# Reading a minibinder interface, side chain by side chain

A phenylalanine presents its ring from a helix of the target, within a patch of leucines and alanines bordered by lysines and an arginine. The target is a ribosomal protein eL8/eL30/eS12/Gadd45 domain-containing protein from Bacillota, and the binder is a 76-residue helical minibinder.

Target sequence: MREKALNLLGLMRKANALRIGEEETGAAVREHEAKLVLLASDASPNARKRASGYMYGSKAPLITVPFTKEEISEHVGKPGCSMAAVCDIGFADALMQRLCDISPQEYDEAAQIIQRRAQESKKRKDDVRQKNKSTGKRRTNA

Starting binder: MSIEEKIEELEELLAALKNIFVAQYYELDDFFDEAVEMGIITSEEASELLEEEMDKILPLIKKVEKKLKKLRAKAQ

Co-folded model of the target and the binder:
């Protein structure tokens, strides 16, 4: 169970859906790219404060994962991973499901928020596609 | 086609590739979970197989990202 979540972090990094470190995490939140922000289980109190500060005004959840900086670093191939931003809602949903497999009570609230946002994103695309089908006859973009 | 139009097409392709990547992760994860539960493979084998399959999509994603980086620099 733990290994699935850690391996998923590695896949996210390979797919460029994970921005790692304080500067990258803060930038991702300011740019409205962060869908979920992660803190390592052994993140320092100062790192936790900085992450909380980045989240001011953001709708993205901030969670603490049950993995140390070292465990994260080993799977993503980068040292010193006290925090990271997940920048794809589909990956965020997948990660939250893996975390709920480990500790459902701790992660359920954030997982429900992320799942709804993933479904809303998908539904919005479907609605646009349906509208485009019914209005495809009026393709007059000048 | 303008550089801006090419960038937009590649951005759409990249988004679609990432959606496919996530969808394939869910499909394979469910499939390998069932195989483990049936005793066909171990959990360690499932993790290795899943990573191997997911790695097959990554080169295309990386290739599209590389082309985007070059085009964005050129459009500057």
């Amino acid at each position: 169970m733990r290994e699935k979540a850690l391996n998923l972090l590695g896949l996210m990094r390979k797919a460029n859906a994970l921005r790692i470190g304080e500067e990258e995490t803060g930038a991702a939140v300011r740019e409205h790219e962060a869908k979920l922000v992660l803190l390592a289980s052994d993140a320092s109190p100062n790192a936790r404060k900085r992450a909380s500060g980045y989240m001011y005004g953001s709708k993205a959840p901030l969670i603490t994962v049950p993995f140390t900086k070292e465990e994260i670093s080993e799977h993503v191939g980068k040292p010193g991973c006290s925090m990271a931003a997940v920048c794809d809602i589909g990956f965020a949903d997948a990660l939250m499901q893996r975390l709920c497999d480990i500790s459902p009570q701790e992660y359920d609230e954030a997982a429900q928020i992320i799942q709804r946002r993933a479904q809303e994103s998908k539904k919005r695309k479907d609605d646009v596609r349906q509208k485009n089908k019914s209005t495809g006859k009026r393709r007059t973009n000048a | 086609m303008s550089i801006e139009e090419k960038i937009e097409e590649l951005e759409e392709l990249l988004a679609a590739l990432k959606n496919i990547f996530v969808a394939q992760y869910y499909e394979l994860d469910d499939f390998f979970d069932e195989a483990v539960e049936m005793g066909i493979i171990t959990s360690e084998e499932a993790s290795e197989l899943l990573e191997e399959e997911m790695d097959k999509i990554l080169p295309l994603i990386k290739k599209v990202e590389k082309k985007l980086k070059k085009l964005r620099a050129k459009a500057q």

All structures and binding effects here are computed estimates, untested by experiment.

Initially, the binder's first helix lays Phe21 and Val22 against that ring, target Phe91, while binder Tyr25 and Tyr26 reach neighboring helical surface. Its second helix runs past target Leu11, Lys14 and Asn16. Every change is made in the binder, and each candidate is compared with the running best, beginning with this design.

## Candidate 1

Lys18 to Leu, Glu51 to Asp and Leu58 to Pro together rank lower. No reliable complex emerges. Leu58 had rested against target Lys14 and Ala15, and proline may disrupt its helix; shortening Glu51 could also strain its salt bridge to target Lys14.

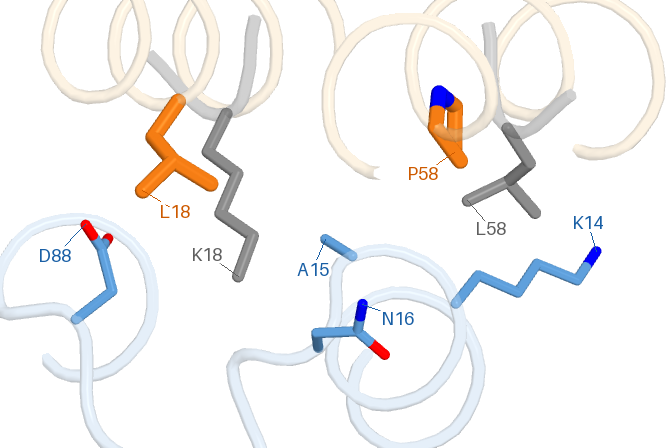
Lys18 to Leu and Leu58 to Pro near target Lys14, Ala15, Asn16 and Asp88, with old side chains gray, new ones orange and target residues blue. In every panel, a dashed line is a polar contact in that particular model; only those that persist from model to model count as bonds in the text.

## Candidate 2

Val22 to Asn, Leu58 to Val and Glu65 to Lys are predicted to impair binding severely. The binder's placement becomes uncertain. Polar asparagine plausibly suits target Gly90 and Phe91 poorly, and lysine replaces a hydrogen-bond partner of target Asn16.

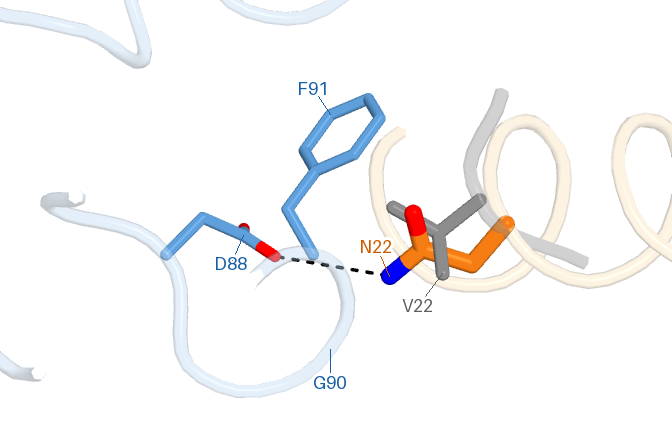
Val22 to Asn beside target Asp88, Gly90 and Phe91.

## Candidate 3

Lys18 to Phe, Val22 to Phe and Tyr26 to Arg are predicted to be neutral overall. Both new rings meet target Phe91, while Arg26 gives up the tyrosine's contacts with target Asp93, Ala94 and Gln97. Gains and losses may cancel, and the starting design stays.

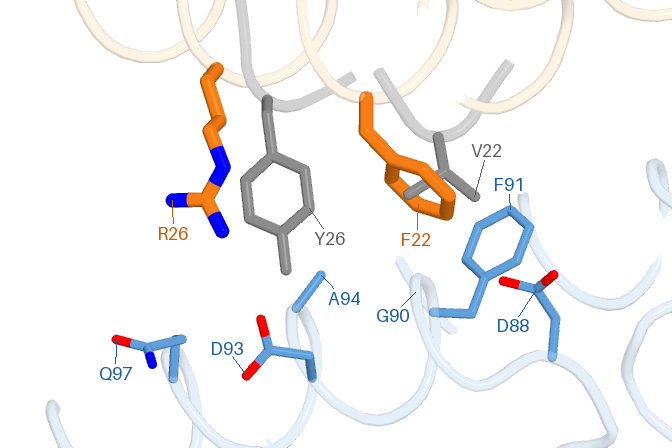
Val22 to Phe and Tyr26 to Arg near target Phe91, Asp93, Ala94 and Gln97.

## Candidate 4

Lys18 to Asn, Tyr25 to Phe and Asp29 to Thr rank far lower. The model cannot settle on an arrangement. Tyr25 had hydrogen-bonded to target Arg98, and Asp29 had paired with target Lys4 and Arg98, so losing both hydroxyl and charge may undo this polar cluster.

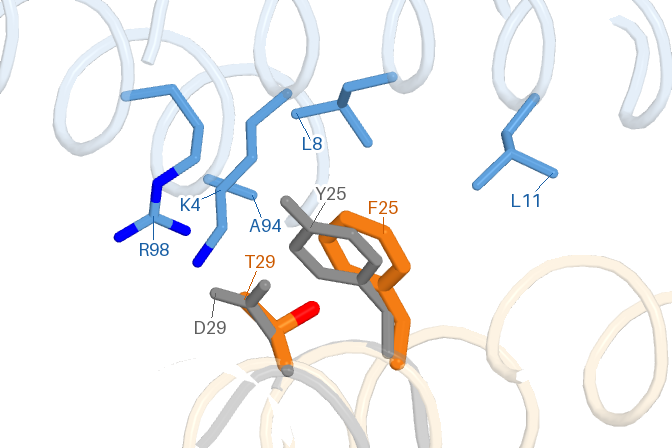
Tyr25 to Phe and Asp29 to Thr, overlaid on the earlier pose, near target Lys4, Leu8, Leu11 and Arg98.

## Candidate 5

Asp29 to Trp, Asp55 to Gln and Leu58 to Phe are computed to be strongly unfavorable. Without a dependable structure, the likely explanation is electrostatic: the two aspartates had supplied salt bridges to target Lys4, Arg98 and Lys14.

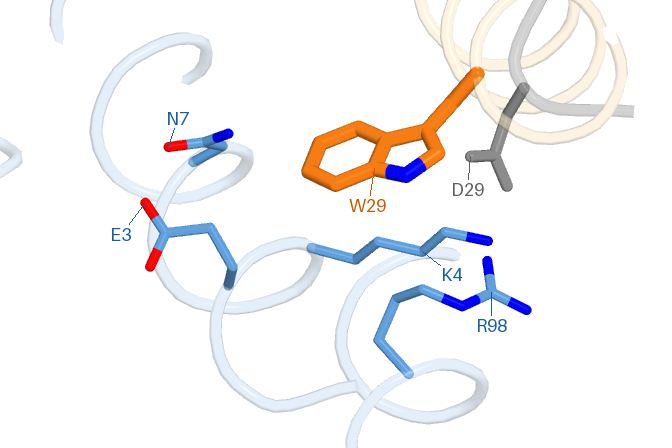
Asp29 to Trp near target Lys4, Asn7 and Arg98.

## Candidate 6

Val22 to Leu and Tyr26 to Phe are predicted to improve binding greatly. Leu22 keeps valine's place against target Gly90 and Phe91. Phe26 forfeits hydrogen bonds to target Asp93 and the Ala94 backbone, but lies against Ala94, Gln97 and now Arg98. Binder Lys18 and Tyr25 also gain packing, on target Phe91 and Arg98 respectively. A snugger nonpolar fit may outweigh the lost bonds, though neither change is isolated. Both enter the running best.

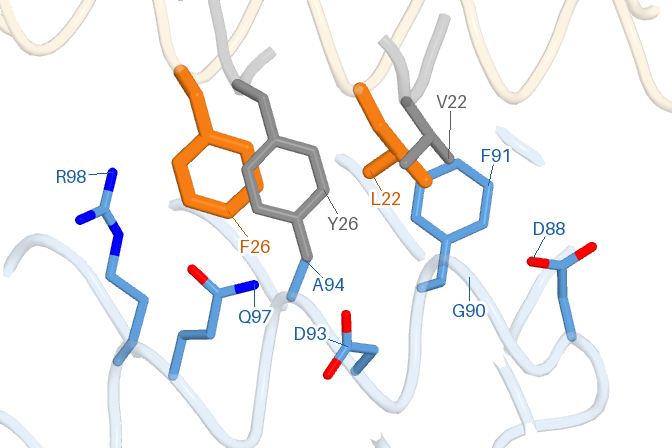
Val22 to Leu and Tyr26 to Phe near target Gly90, Phe91, Ala94, Gln97 and Arg98.

## Candidate 7

Glu12 to Asp with Leu28 to Gly ranks lower. Neither original residue holds the target steadily, and Asp12 only grazes target Arg129. Contacts explain little here; flexible glycine may destabilize the first helix.

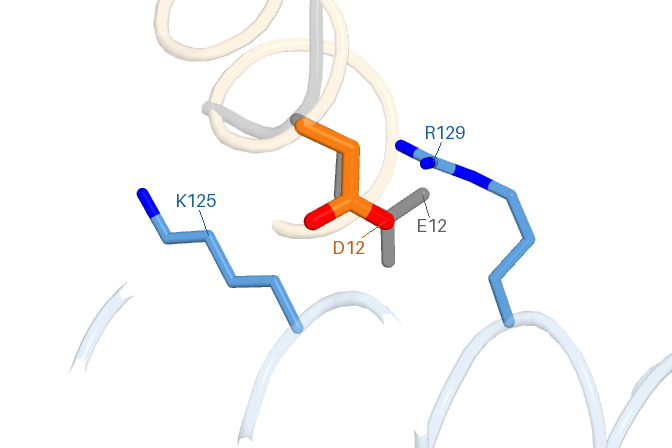
Glu12 to Asp near target Lys125 and Arg129.

## Candidate 8

Ala16 to Gln and Lys18 to Tyr are predicted to be highly deleterious. Tyr18 lies against target Asp88 and Phe91 but cannot keep the salt bridge that lysine makes to Asp88 in the running best. Gln16 just brushes target Arg129. These contacts do not clearly account for so large a drop.

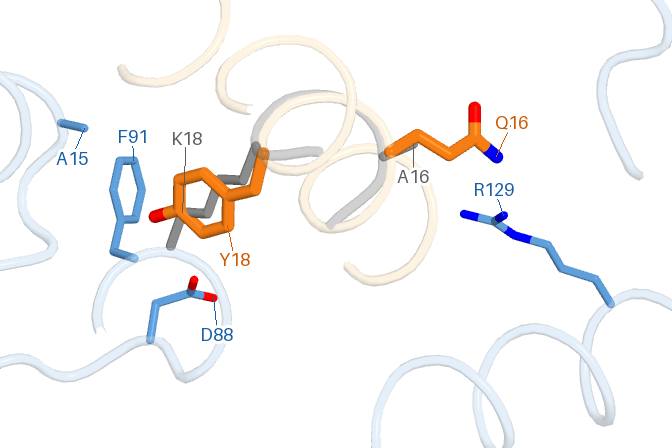
Ala16 to Gln and Lys18 to Tyr near target Asp88, Phe91 and Arg129.

## Candidate 9

Lys18 to Tyr, Ser47 to Pro and Lys62 to Gln are computed to be unfavorable. Tyr18 again gives up the salt bridge, this time gaining a hydrogen bond to the backbone of target Ala15. Gln62 loses lysine's bond to the target Lys14 backbone, and Phe26 leaves target Gln97. The losses may outweigh the gain.

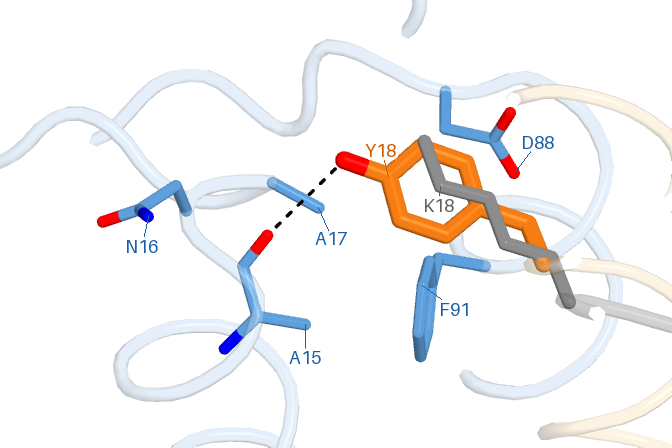
Lys18 to Tyr among target Ala15, Asn16, Asp88 and Phe91.

## Candidate 10

Phe26 to Asp and Asp29 to Ile rank much lower. No trustworthy binding mode is found. The chemistry seems reversed: a charge replaces the ring on target Ala94, while a hydrocarbon replaces the acid between target Lys4 and Arg98.

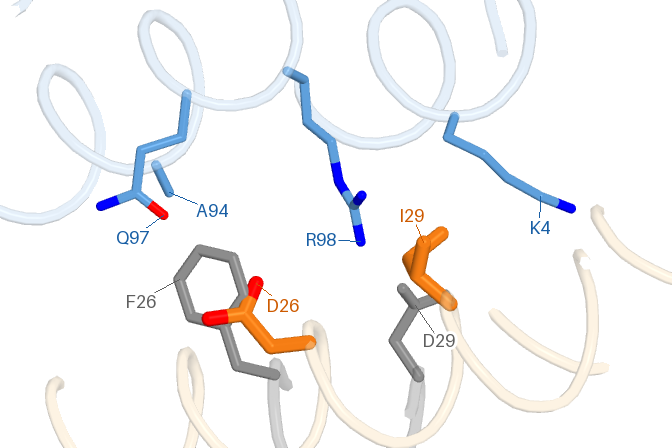
Phe26 to Asp and Asp29 to Ile near target Lys4, Ala94, Gln97 and Arg98.

## Candidate 11

Glu12 to Gln, Phe21 to Val and Asp29 to Tyr are predicted to impair binding sharply. Val21 touches target Leu11 instead of Phe91. Tyr29 hydrogen-bonds to the target Lys4 backbone but sacrifices both salt bridges, and Tyr25 loses target Arg98. Gln12's new contact with target Arg129 apparently cannot compensate.

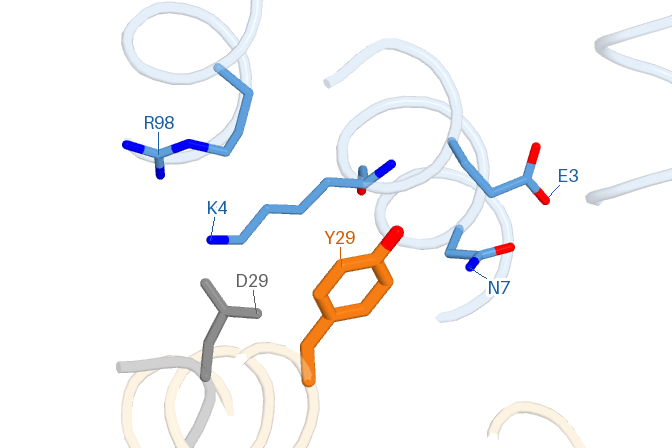
Asp29 to Tyr near target Lys4, Asn7 and Arg98.

## Candidate 12

Ala15 to Asp, Lys18 to Tyr and Glu65 to Tyr are predicted to be beneficial. Binder Asp15 forms a salt bridge with target Lys125, despite sitting near negatively charged target Asp88. Tyr18 covers target Ala15, Asp88 and Phe91 and bonds to the Ala15 backbone. Tyr65 exchanges a hydrogen bond to target Asn16 for packing, and binder Ile61 now meets target Ala15.

Tyr18 also appears in two lower-ranked candidates, so its value probably depends on its companions. All three changes join the running best.

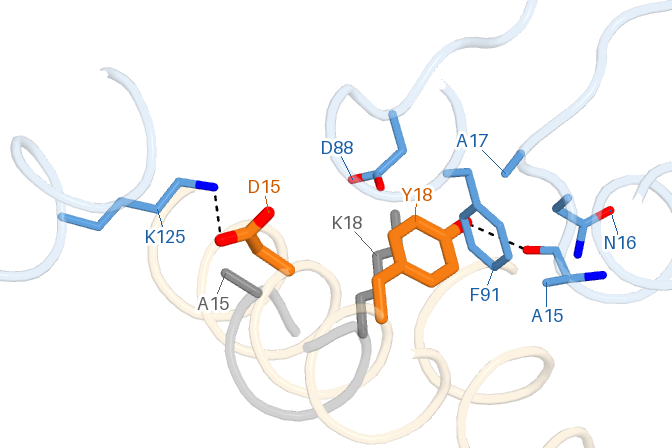
Ala15 to Asp and Lys18 to Tyr near target Ala15, Asp88, Phe91 and Lys125.

## Candidate 13

Tyr25 to Glu, Glu51 to Phe and Ile61 to Arg are computed to be very unfavorable. The docking is unresolved. Charges replace side chains that covered target Leu8, Leu11 and Ala15, probably a poor match for those nonpolar surfaces.

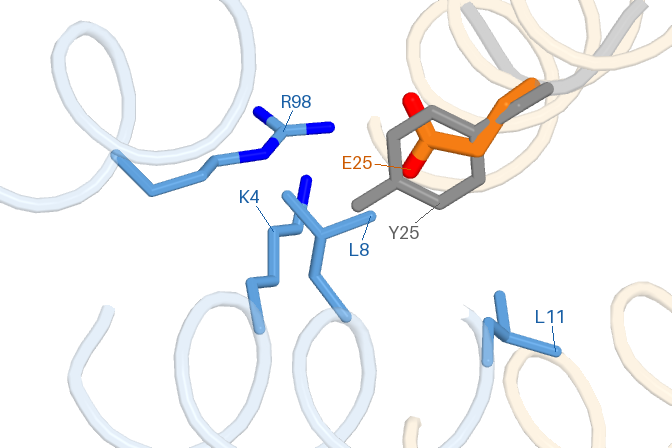
Tyr25 to Glu, overlaid on the earlier pose, near target Leu8, Leu11 and Arg98.

## Candidate 14

Glu12 to Asp and Ser47 to Pro rank about level with the running best, which is retained. Position 12 still lacks a lasting partner, and position 47 still skims target Asn7. This tolerance hints that their companion changes caused the drops in candidates 7 and 9.

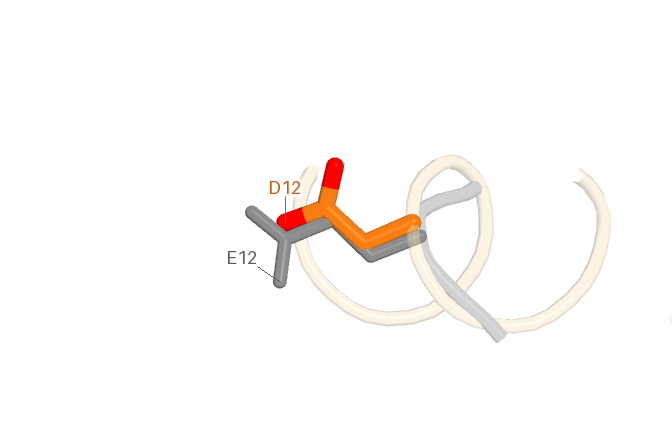
Glu12 to Asp, with no target residue close enough to draw.

## Candidate 15

Asp33 to Glu, Asp55 to Asn and Tyr65 to Met are predicted to be strongly deleterious. Glu33 keeps the salt bridge to target Lys4, and Met65 still contacts target Asn16. Neutral Asn55 loses the bridge to target Lys14, making it the leading suspect, although Tyr18 also slips off target Ala15.

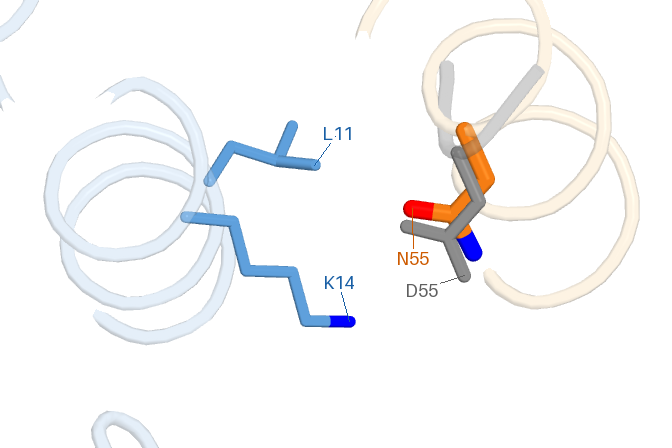
Asp55 to Asn beside target Leu11 and Lys14.

## Candidate 16

Phe21 to Met with Met54 to Tyr ranks far lower. Both positions still touch target Leu11, and Met21 retains target Phe91, but binder Asp55 loses its salt bridge to target Lys14. The bulkier Tyr54 may disturb that pairing, or methionine may fit less well than a rigid ring.

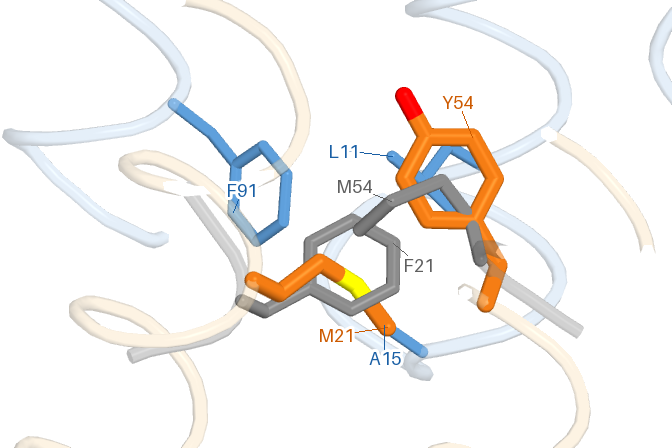
Phe21 to Met and Met54 to Tyr near target Leu11, Ala15 and Phe91.

## Candidate 17

Tyr25 to Pro and Leu58 to Met are predicted to impair binding heavily. The model offers no convincing complex. Proline removes the ring spanning target Leu8, Leu11 and Arg98 and may kink the first helix, obscuring any effect of Met58.

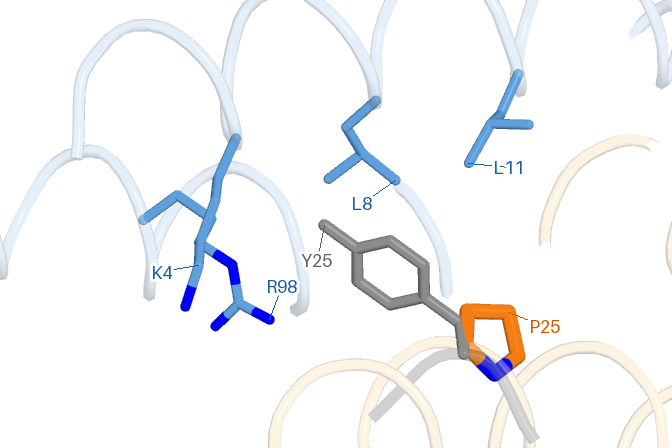
Tyr25 to Pro near target Leu8, Leu11 and Arg98.

## Candidate 18

Phe21 to Trp, Tyr25 to Met and Asp33 to Glu rank much lower. The binder's position is again doubtful. Tryptophan may crowd target Leu11 and Phe91, while methionine cannot reproduce tyrosine's hydrogen bond to target Arg98.

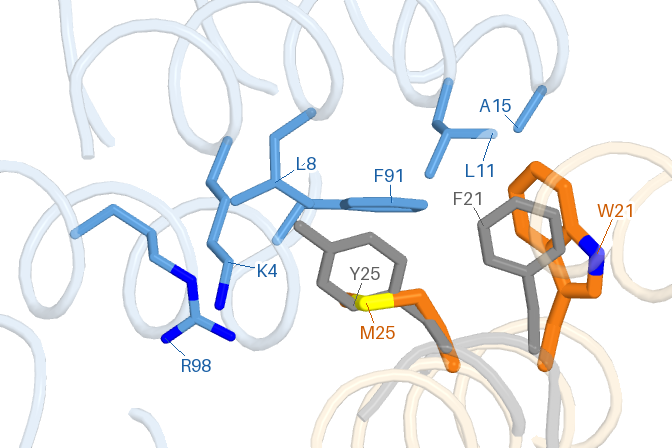
Phe21 to Trp and Tyr25 to Met near target Leu11, Phe91 and Arg98.

## What this target wants

The overall best is candidate 12, which ranks far above the start and has a confidently modeled interface. It carries Ala15 to Asp, Lys18 to Tyr, Val22 to Leu, Tyr26 to Phe and Glu65 to Tyr.

Final binder: MSIEEKIEELEELLDALYNIFLAQYFELDDFFDEAVEMGIITSEEASELLEEEMDKILPLIKKVYKKLKKLRAKAQ

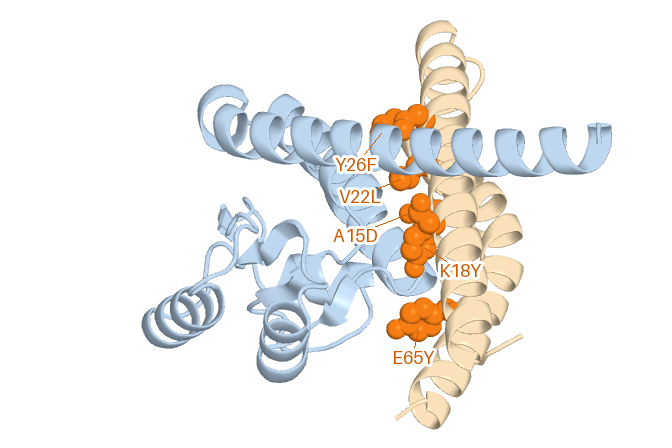
The final complex, with the target pale blue, the binder pale orange and side chains differing from the start as orange spheres.

The predictions favor a hydrophobic center: binder Tyr18, Phe21 and Leu22 around target Phe91, Phe26 on target Ala94, and Tyr25 covering target Leu8 and Leu11 while hydrogen-bonding to Arg98. From the binder's second helix, nonpolar Met54, Leu58 and Ile61 cover target Leu11, Lys14 and Ala15, with Tyr65 against target Asn16.

Around that center, they favor acids facing basic residues: binder Asp29 with target Lys4 and Arg98, Asp33 with Lys4, Asp55 with Lys14, and Asp15 with Lys125.

Because changes come in groups, individual preferences remain inferences. The predictions argue against neutralizing binder Asp29 or Asp55, replacing Phe21 or Tyr25, burying charges in the center, or putting proline or glycine within the helical stretches that carry the interface.